Researcher: A phenylalanine sits amid the charged side chains of this site, on a nuclear transport factor 2 family protein from Bacteroidota.

The target sequence is: MVKFACKTTCGNAPKKRFLLEFNKAFAEVVIDFMINSVSDNFEWVLVGDKSIQGKENFKAALETMKAYPSKEMILMNIITHGREAAVQGQLLLNDGSRYSFADIYTFTNAKGTEISRLVSHVIKLE

The starting minibinder, 93 residues long, is: SKELKALKEVIEAAKELKGLIPKEVYEKLLEIAKEIEKYLKKDDEEGYMEAKFAAFKAITTLRSEVPPSAKEEAERVIAKAKELIKLVEKKMQ

How does the binder meet that phenylalanine?

Modeller: Through its third helix. The binder's Phe53 and Phe56 both lie against that ring, the target's Phe33. To one side, binder residues Ile59, Thr60 and Arg63 gather around the target's Asp32. To the other, the binder's Met49 rests on the target's Phe18 and Glu21, and its Glu45 pairs with the target's Arg17. Every structure and binding outcome here is predicted, not measured.

Researcher: Each step mutates the parent sequence, meaning the best binder so far. What does F53Y do to affinity for the target?

Modeller: It raises predicted affinity greatly, and this variant becomes the parent sequence. Tyr53 keeps the old ring's contacts with the target's Lys24, Ala25, Val30 and Phe33 and also reaches Glu21. It adds hydrogen bonds to the target's Glu28 and the backbone of Lys24 and Ala25. The hydroxyl probably supplies polar anchoring at no cost to packing.

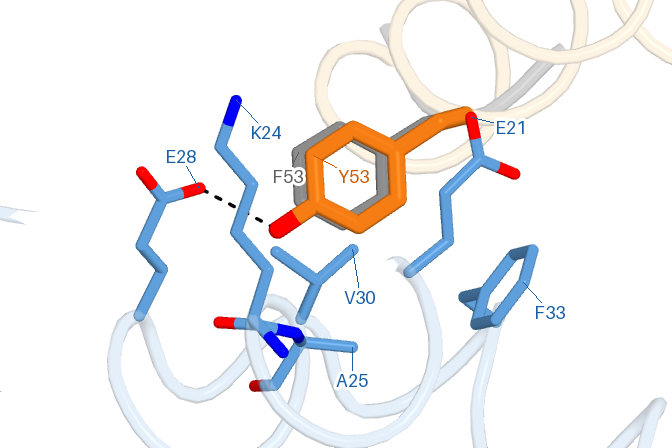
F53Y, with the old side chain gray, the new one orange, and target residues including Lys24, Ala25, Glu28 and Phe33 blue. Dashes in these pictures mark polar contacts in a single prediction; the text counts only contacts that most of the models share.

Researcher: Does binding rise after T60Q?

Modeller: No, it is predicted to fall. Thr60 touches the target's Val30 and hydrogen-bonds to Asp32 and the backbone of Ile31 and Asp32. Gln60 bonds to the backbone of the target's Val29 instead, and the binder's Ile59 and Arg63 stop packing against Asp32. Glutamine seems too long for the original network.

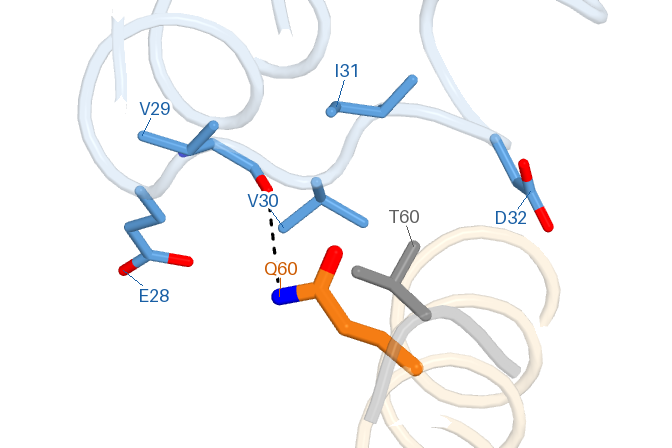
T60Q beside target residues Val29, Val30, Ile31 and Asp32.

Researcher: Does the Q93L variant retain, exceed or fall short of the parent sequence's binding?

Modeller: It falls short in the prediction. Position 93 is in a loop at the binder's C-terminus, where neither glutamine nor leucine makes lasting contact with the target, so the contacts don't explain the loss.

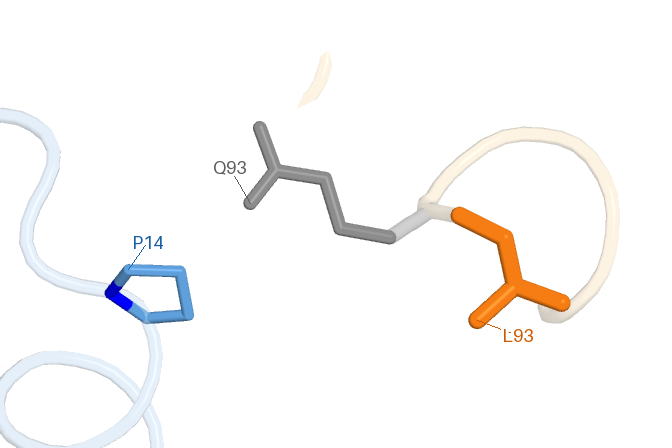
Q93L, shown with the target's Pro14.

Researcher: Is this a worse binder after K57I?

Modeller: Yes, it is predicted to bind far worse. Lys57, on the third helix, lies against the target's Val30, whereas the variant has no reliably placed complex. Isoleucine might seem a natural partner for valine, but its branched shape may fit poorly where a flexible chain with a charged tip fits well.

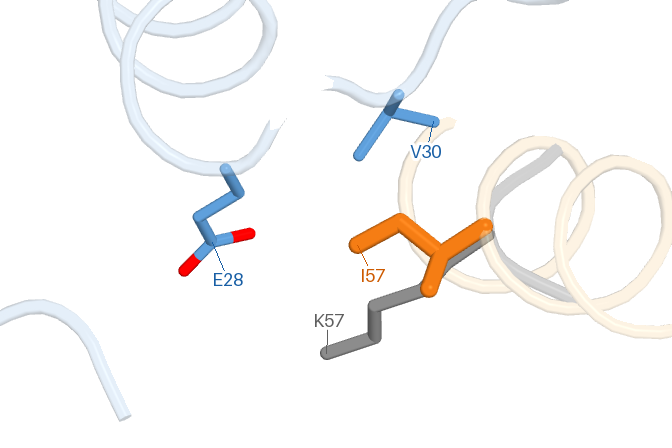
K57I laid onto the parent's pose, with target residues Glu28 and Val30.

Researcher: What happens to binding in the F56T variant?

Modeller: It is expected to drop sharply. Phe56 spans the target's Asp32, Phe33 and Asn36, and with threonine there the binder's placement becomes uncertain. A small polar side chain probably cannot cover the surface that the ring does.

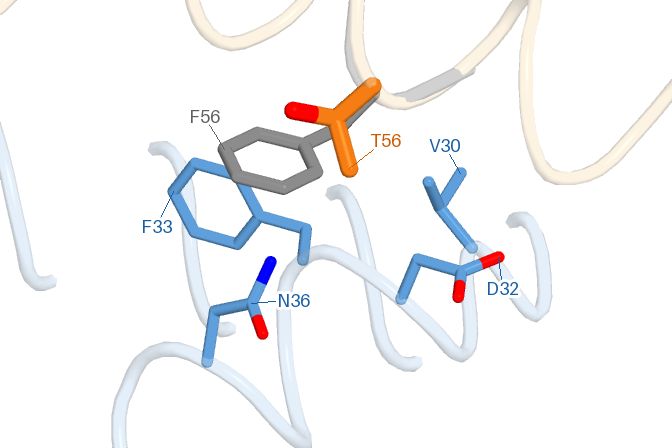
F56T with target residues Asp32, Phe33 and Asn36.

Researcher: What does E45K do to affinity?

Modeller: It reduces the computed affinity. In the parent sequence, Glu45, early in the third helix, only grazes the target's Pro14 and Arg17. Lys45 finds no stable partner, and the binder's Met49 loses the target's Phe18. A positive charge near Arg17 may unsettle this end of the interface.

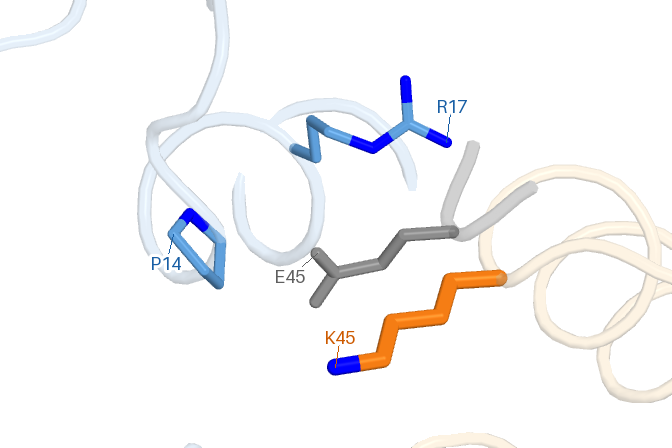
E45K with target residues Pro14 and Arg17.

Researcher: Does binding rise after Y53I?

Modeller: No, predicted binding falls steeply, and no dependable binding arrangement emerges. Isoleucine has neither the ring that lies among the target's Lys24, Val30 and Phe33 nor the hydroxyl to bond with its Glu28. Hydrophobicity alone appears insufficient here.

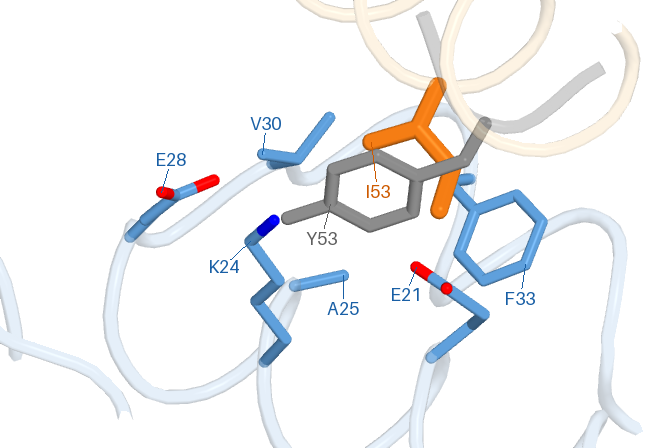
Y53I among target residues Lys24, Ala25, Glu28, Val30 and Phe33.

Researcher: Does F56V match, exceed or fall short of the parent sequence?

Modeller: Its modelled binding falls far short. As with threonine, the complex is too uncertain to read contacts from. Valine is nonpolar, so the shared problem is more likely the loss of the broad ring against the target's Asp32, Phe33 and Asn36.

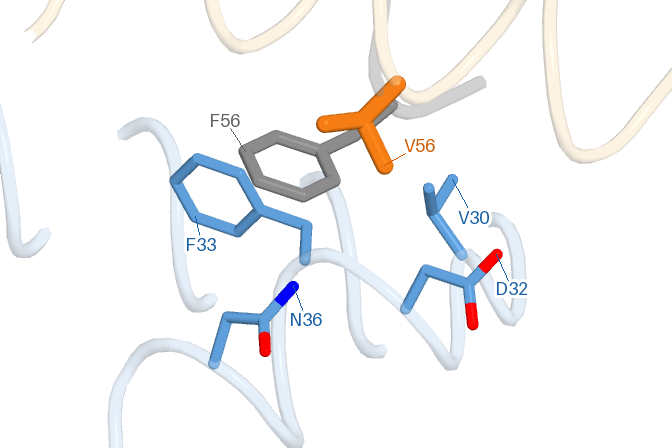
F56V with target residues Asp32, Phe33 and Asn36.

Researcher: Is the binder worse after F56A?

Modeller: Yes, far worse by prediction. Ala56 still touches the target's Asp32 and Phe33 but misses Asn36. The binder's Met49 and Lys52 now meet Phe33, and its Thr60 backbone bonds to Asp32, while Met49 leaves the target's Arg17 and Thr60 leaves the target's Val30. Alanine suits helices, which points to missing bulk as the cause rather than a weakened helix.

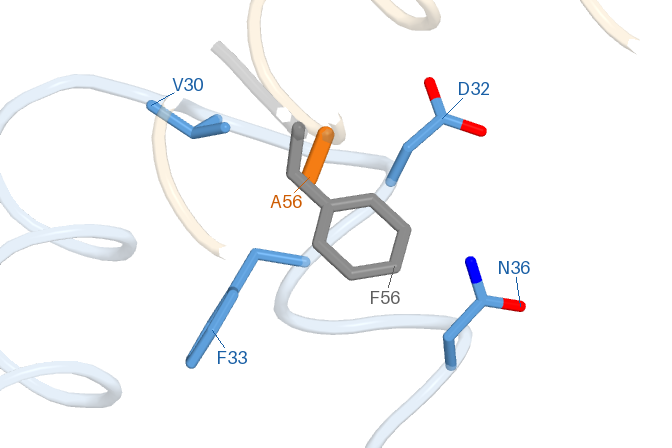
F56A with target residues Val30, Asp32, Phe33 and Asn36.

Researcher: What happens to binding with F56S?

Modeller: It is predicted to go down a long way. Like alanine, serine keeps the target's Asp32 and Phe33 and loses Asn36, with the same shifts at the binder's Met49, Lys52 and Thr60. Neighbours closing in on Phe33 apparently cannot stand in for the ring.

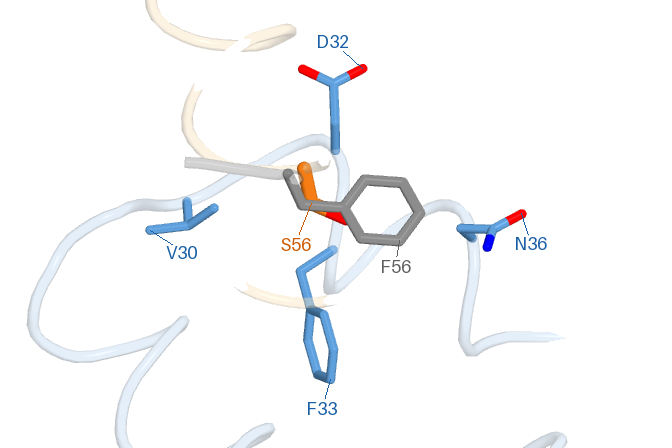
F56S with target residues Val30, Asp32, Phe33 and Asn36.

Researcher: What does I59R do to affinity?

Modeller: It lowers predicted affinity. Arg59 keeps isoleucine's contact with the target's Asp32 and adds a salt bridge to it. However, the binder's Thr60 loses a hydrogen bond to that aspartate, and its Arg63 no longer packs against it. The new arginine may be competing for a residue that is already well served.

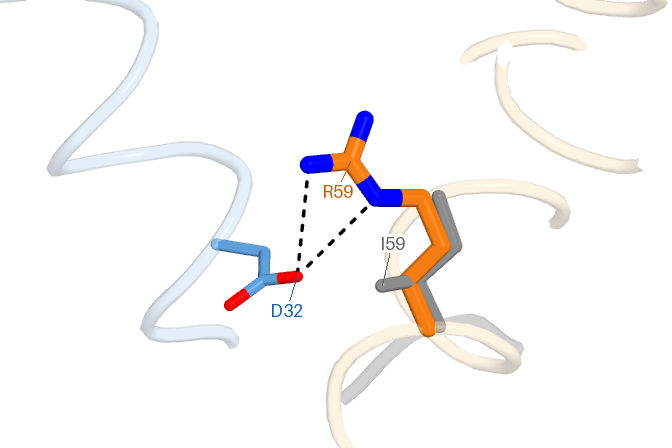
I59R beside the target's Asp32.

Researcher: Does binding rise after T60V?

Modeller: No, computed binding falls a great deal. Valine has nearly threonine's shape and rests against the target's Val30 and Asp32, but the hydrogen bonds to Ile31 and Asp32 disappear. The binder's Ile59 and Arg63 also lose their packing against Asp32. Together with T60Q, this suggests that a precisely placed hydroxyl organizes the cluster.

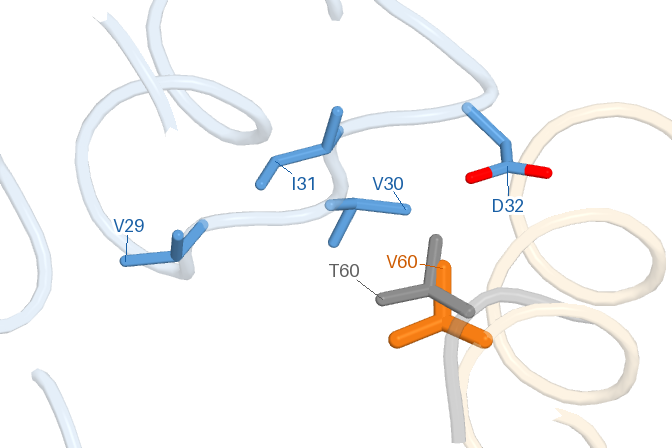
T60V beside target residues Val30, Ile31 and Asp32.

Researcher: Does E46D retain, exceed or fall short of the parent's binding?

Modeller: It roughly retains it in the prediction, and the mutation is not carried forward. Glu46, on the third helix, brushes the target's Arg17, while Asp46 forms a salt bridge with it. Such pairs often yield little, because both charges give up favorable contact with water, and that may apply here.

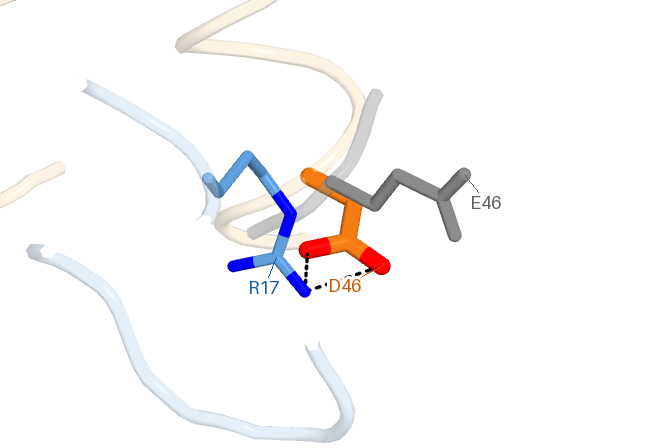
E46D beside the target's Arg17.

Researcher: Is the binder worse after M49K?

Modeller: Yes, it is modelled to bind worse. Met49 lies against the target's Arg17 and Phe18, whereas Lys49 puts a positive charge close to that arginine, probably repelling it. The binder's Ser64 gains a hydrogen bond to the target's Lys66, but the binder's Tyr53 and Thr60 lose touch with the target's Glu21 and Val30, respectively.

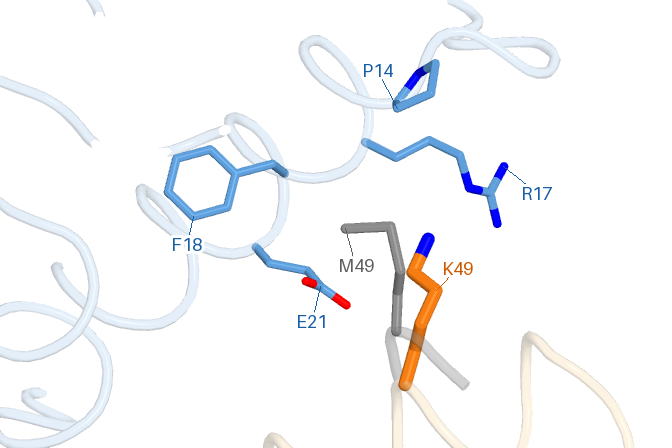
M49K with target residues Arg17, Phe18 and Glu21.

Researcher: What happens to binding in the E45L variant?

Modeller: It is expected to go up, and E45L joins F53Y in the parent sequence. Where glutamate only skims the target's Pro14 and Arg17, leucine settles against Pro14. The binder's Met49 also reaches that proline, and its Glu50 forms a salt bridge with Arg17. A nonpolar side chain plausibly suits the proline ring better than either glutamate or lysine.

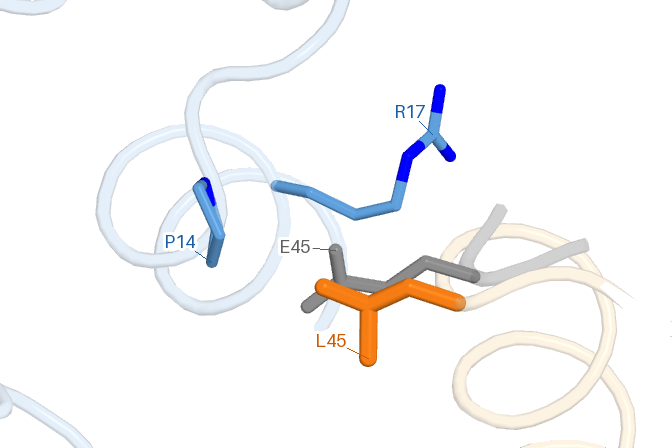
E45L with target residues Pro14 and Arg17.

Researcher: What does K42R do to affinity?

Modeller: It leaves predicted affinity about where it is, so Lys42 stays. This position is on the binder's second helix, and neither side chain holds a contact with the target. The binder's Glu50 comes near the like-charged Glu21 of the target, with no evident cost.

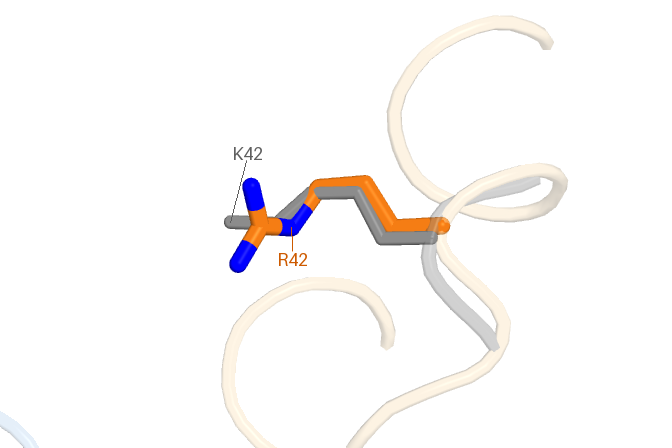
K42R, with no target residue near enough to be drawn.

Researcher: Does binding rise after L30M?

Modeller: No, it stays essentially flat in the prediction, and the parent sequence is unchanged. The mutation exchanges similar nonpolar residues on the binder's second helix, and neither engages the target consistently.

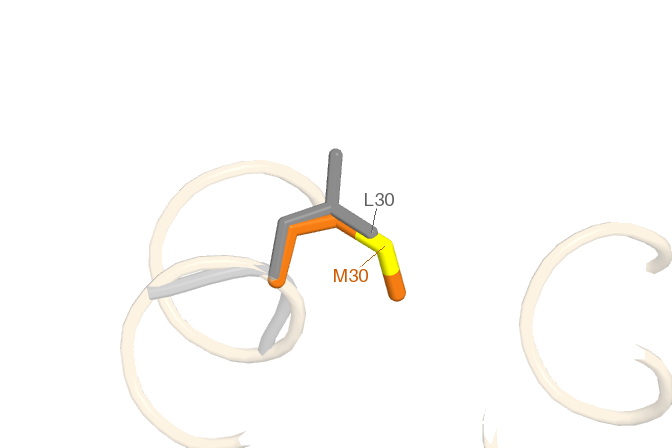
L30M, with no target residue near enough to be drawn.

Researcher: Does F56E retain, exceed or fall short of the parent's binding?

Modeller: It is predicted to fall far short. Glu56 still touches the target's Phe33 and hydrogen-bonds to Asn36, but it brings a negative charge close to the target's Asp32, where the ring otherwise rests. The binder's Lys57 gains a salt bridge with the target's Glu28, and the binder's Thr60 backbone bonds to Asp32. These additions apparently cannot offset the missing ring and the likely repulsion.

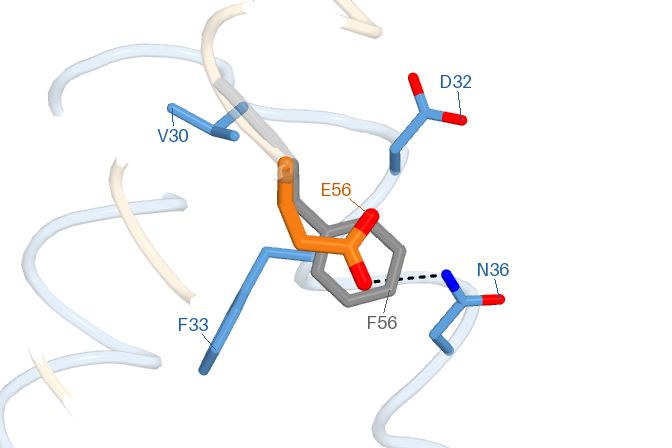
F56E with target residues Asp32, Phe33 and Asn36.

Researcher: Is the binder worse after K52R?

Modeller: No, it is predicted to bind better, and the mutation is kept. On the third helix, Lys52 has only glancing contact with the target's Asn36, and Arg52 has similarly light contact with the target's Phe33. The binder's Met49 also loses the target's Pro14. These contacts don't account for the gain.

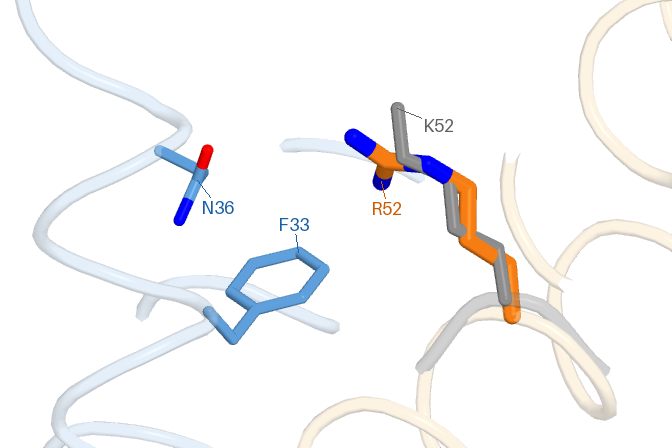
K52R with target residues Phe33 and Asn36.

Researcher: Which design comes out best overall?

Modeller: The one carrying E45L/K52R/F53Y. It is predicted to bind far better than the starting design, with a confidently modelled interface.

Its sequence is: SKELKALKEVIEAAKELKGLIPKEVYEKLLEIAKEIEKYLKKDDLEGYMEARYAAFKAITTLRSEVPPSAKEEAERVIAKAKELIKLVEKKMQ

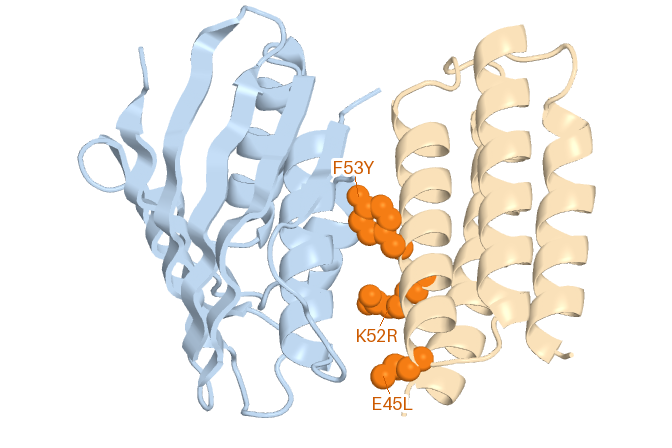
The whole final complex, with the target pale blue, the binder pale orange and the side chains of E45L/K52R/F53Y as orange spheres.

Researcher: What does this target want from a binder?

Modeller: The predictions favor a helix that presents two aromatic rings to the target's Phe33. At binder position 53 they prefer tyrosine, which combines packing with hydrogen bonds to the target's Glu28 and nearby backbone. At 56 they favor phenylalanine by a wide margin over the small, branched and acidic replacements tried.

Around the target's Asp32, they favor the binder's Thr60 with its hydroxyl, flanked by a nonpolar Ile59 and the salt bridge from Arg63, although no mutation tests that arginine. Against the target's Val30, lysine at binder position 57 fares far better than isoleucine. Toward the target's Pro14, Arg17 and Phe18, the preference is for nonpolar side chains, the binder's Leu45 and Met49. Arginine is also favored at binder position 52, for no clear structural reason.

The predictions argue against removing either ring, replacing Thr60, placing lysine at 45 or 49 near the target's Arg17, or crowding its Asp32 with another arginine at 59. An added salt bridge alone does not reliably improve modelled binding, so the existing packing and hydrogen bonds are the first things to preserve.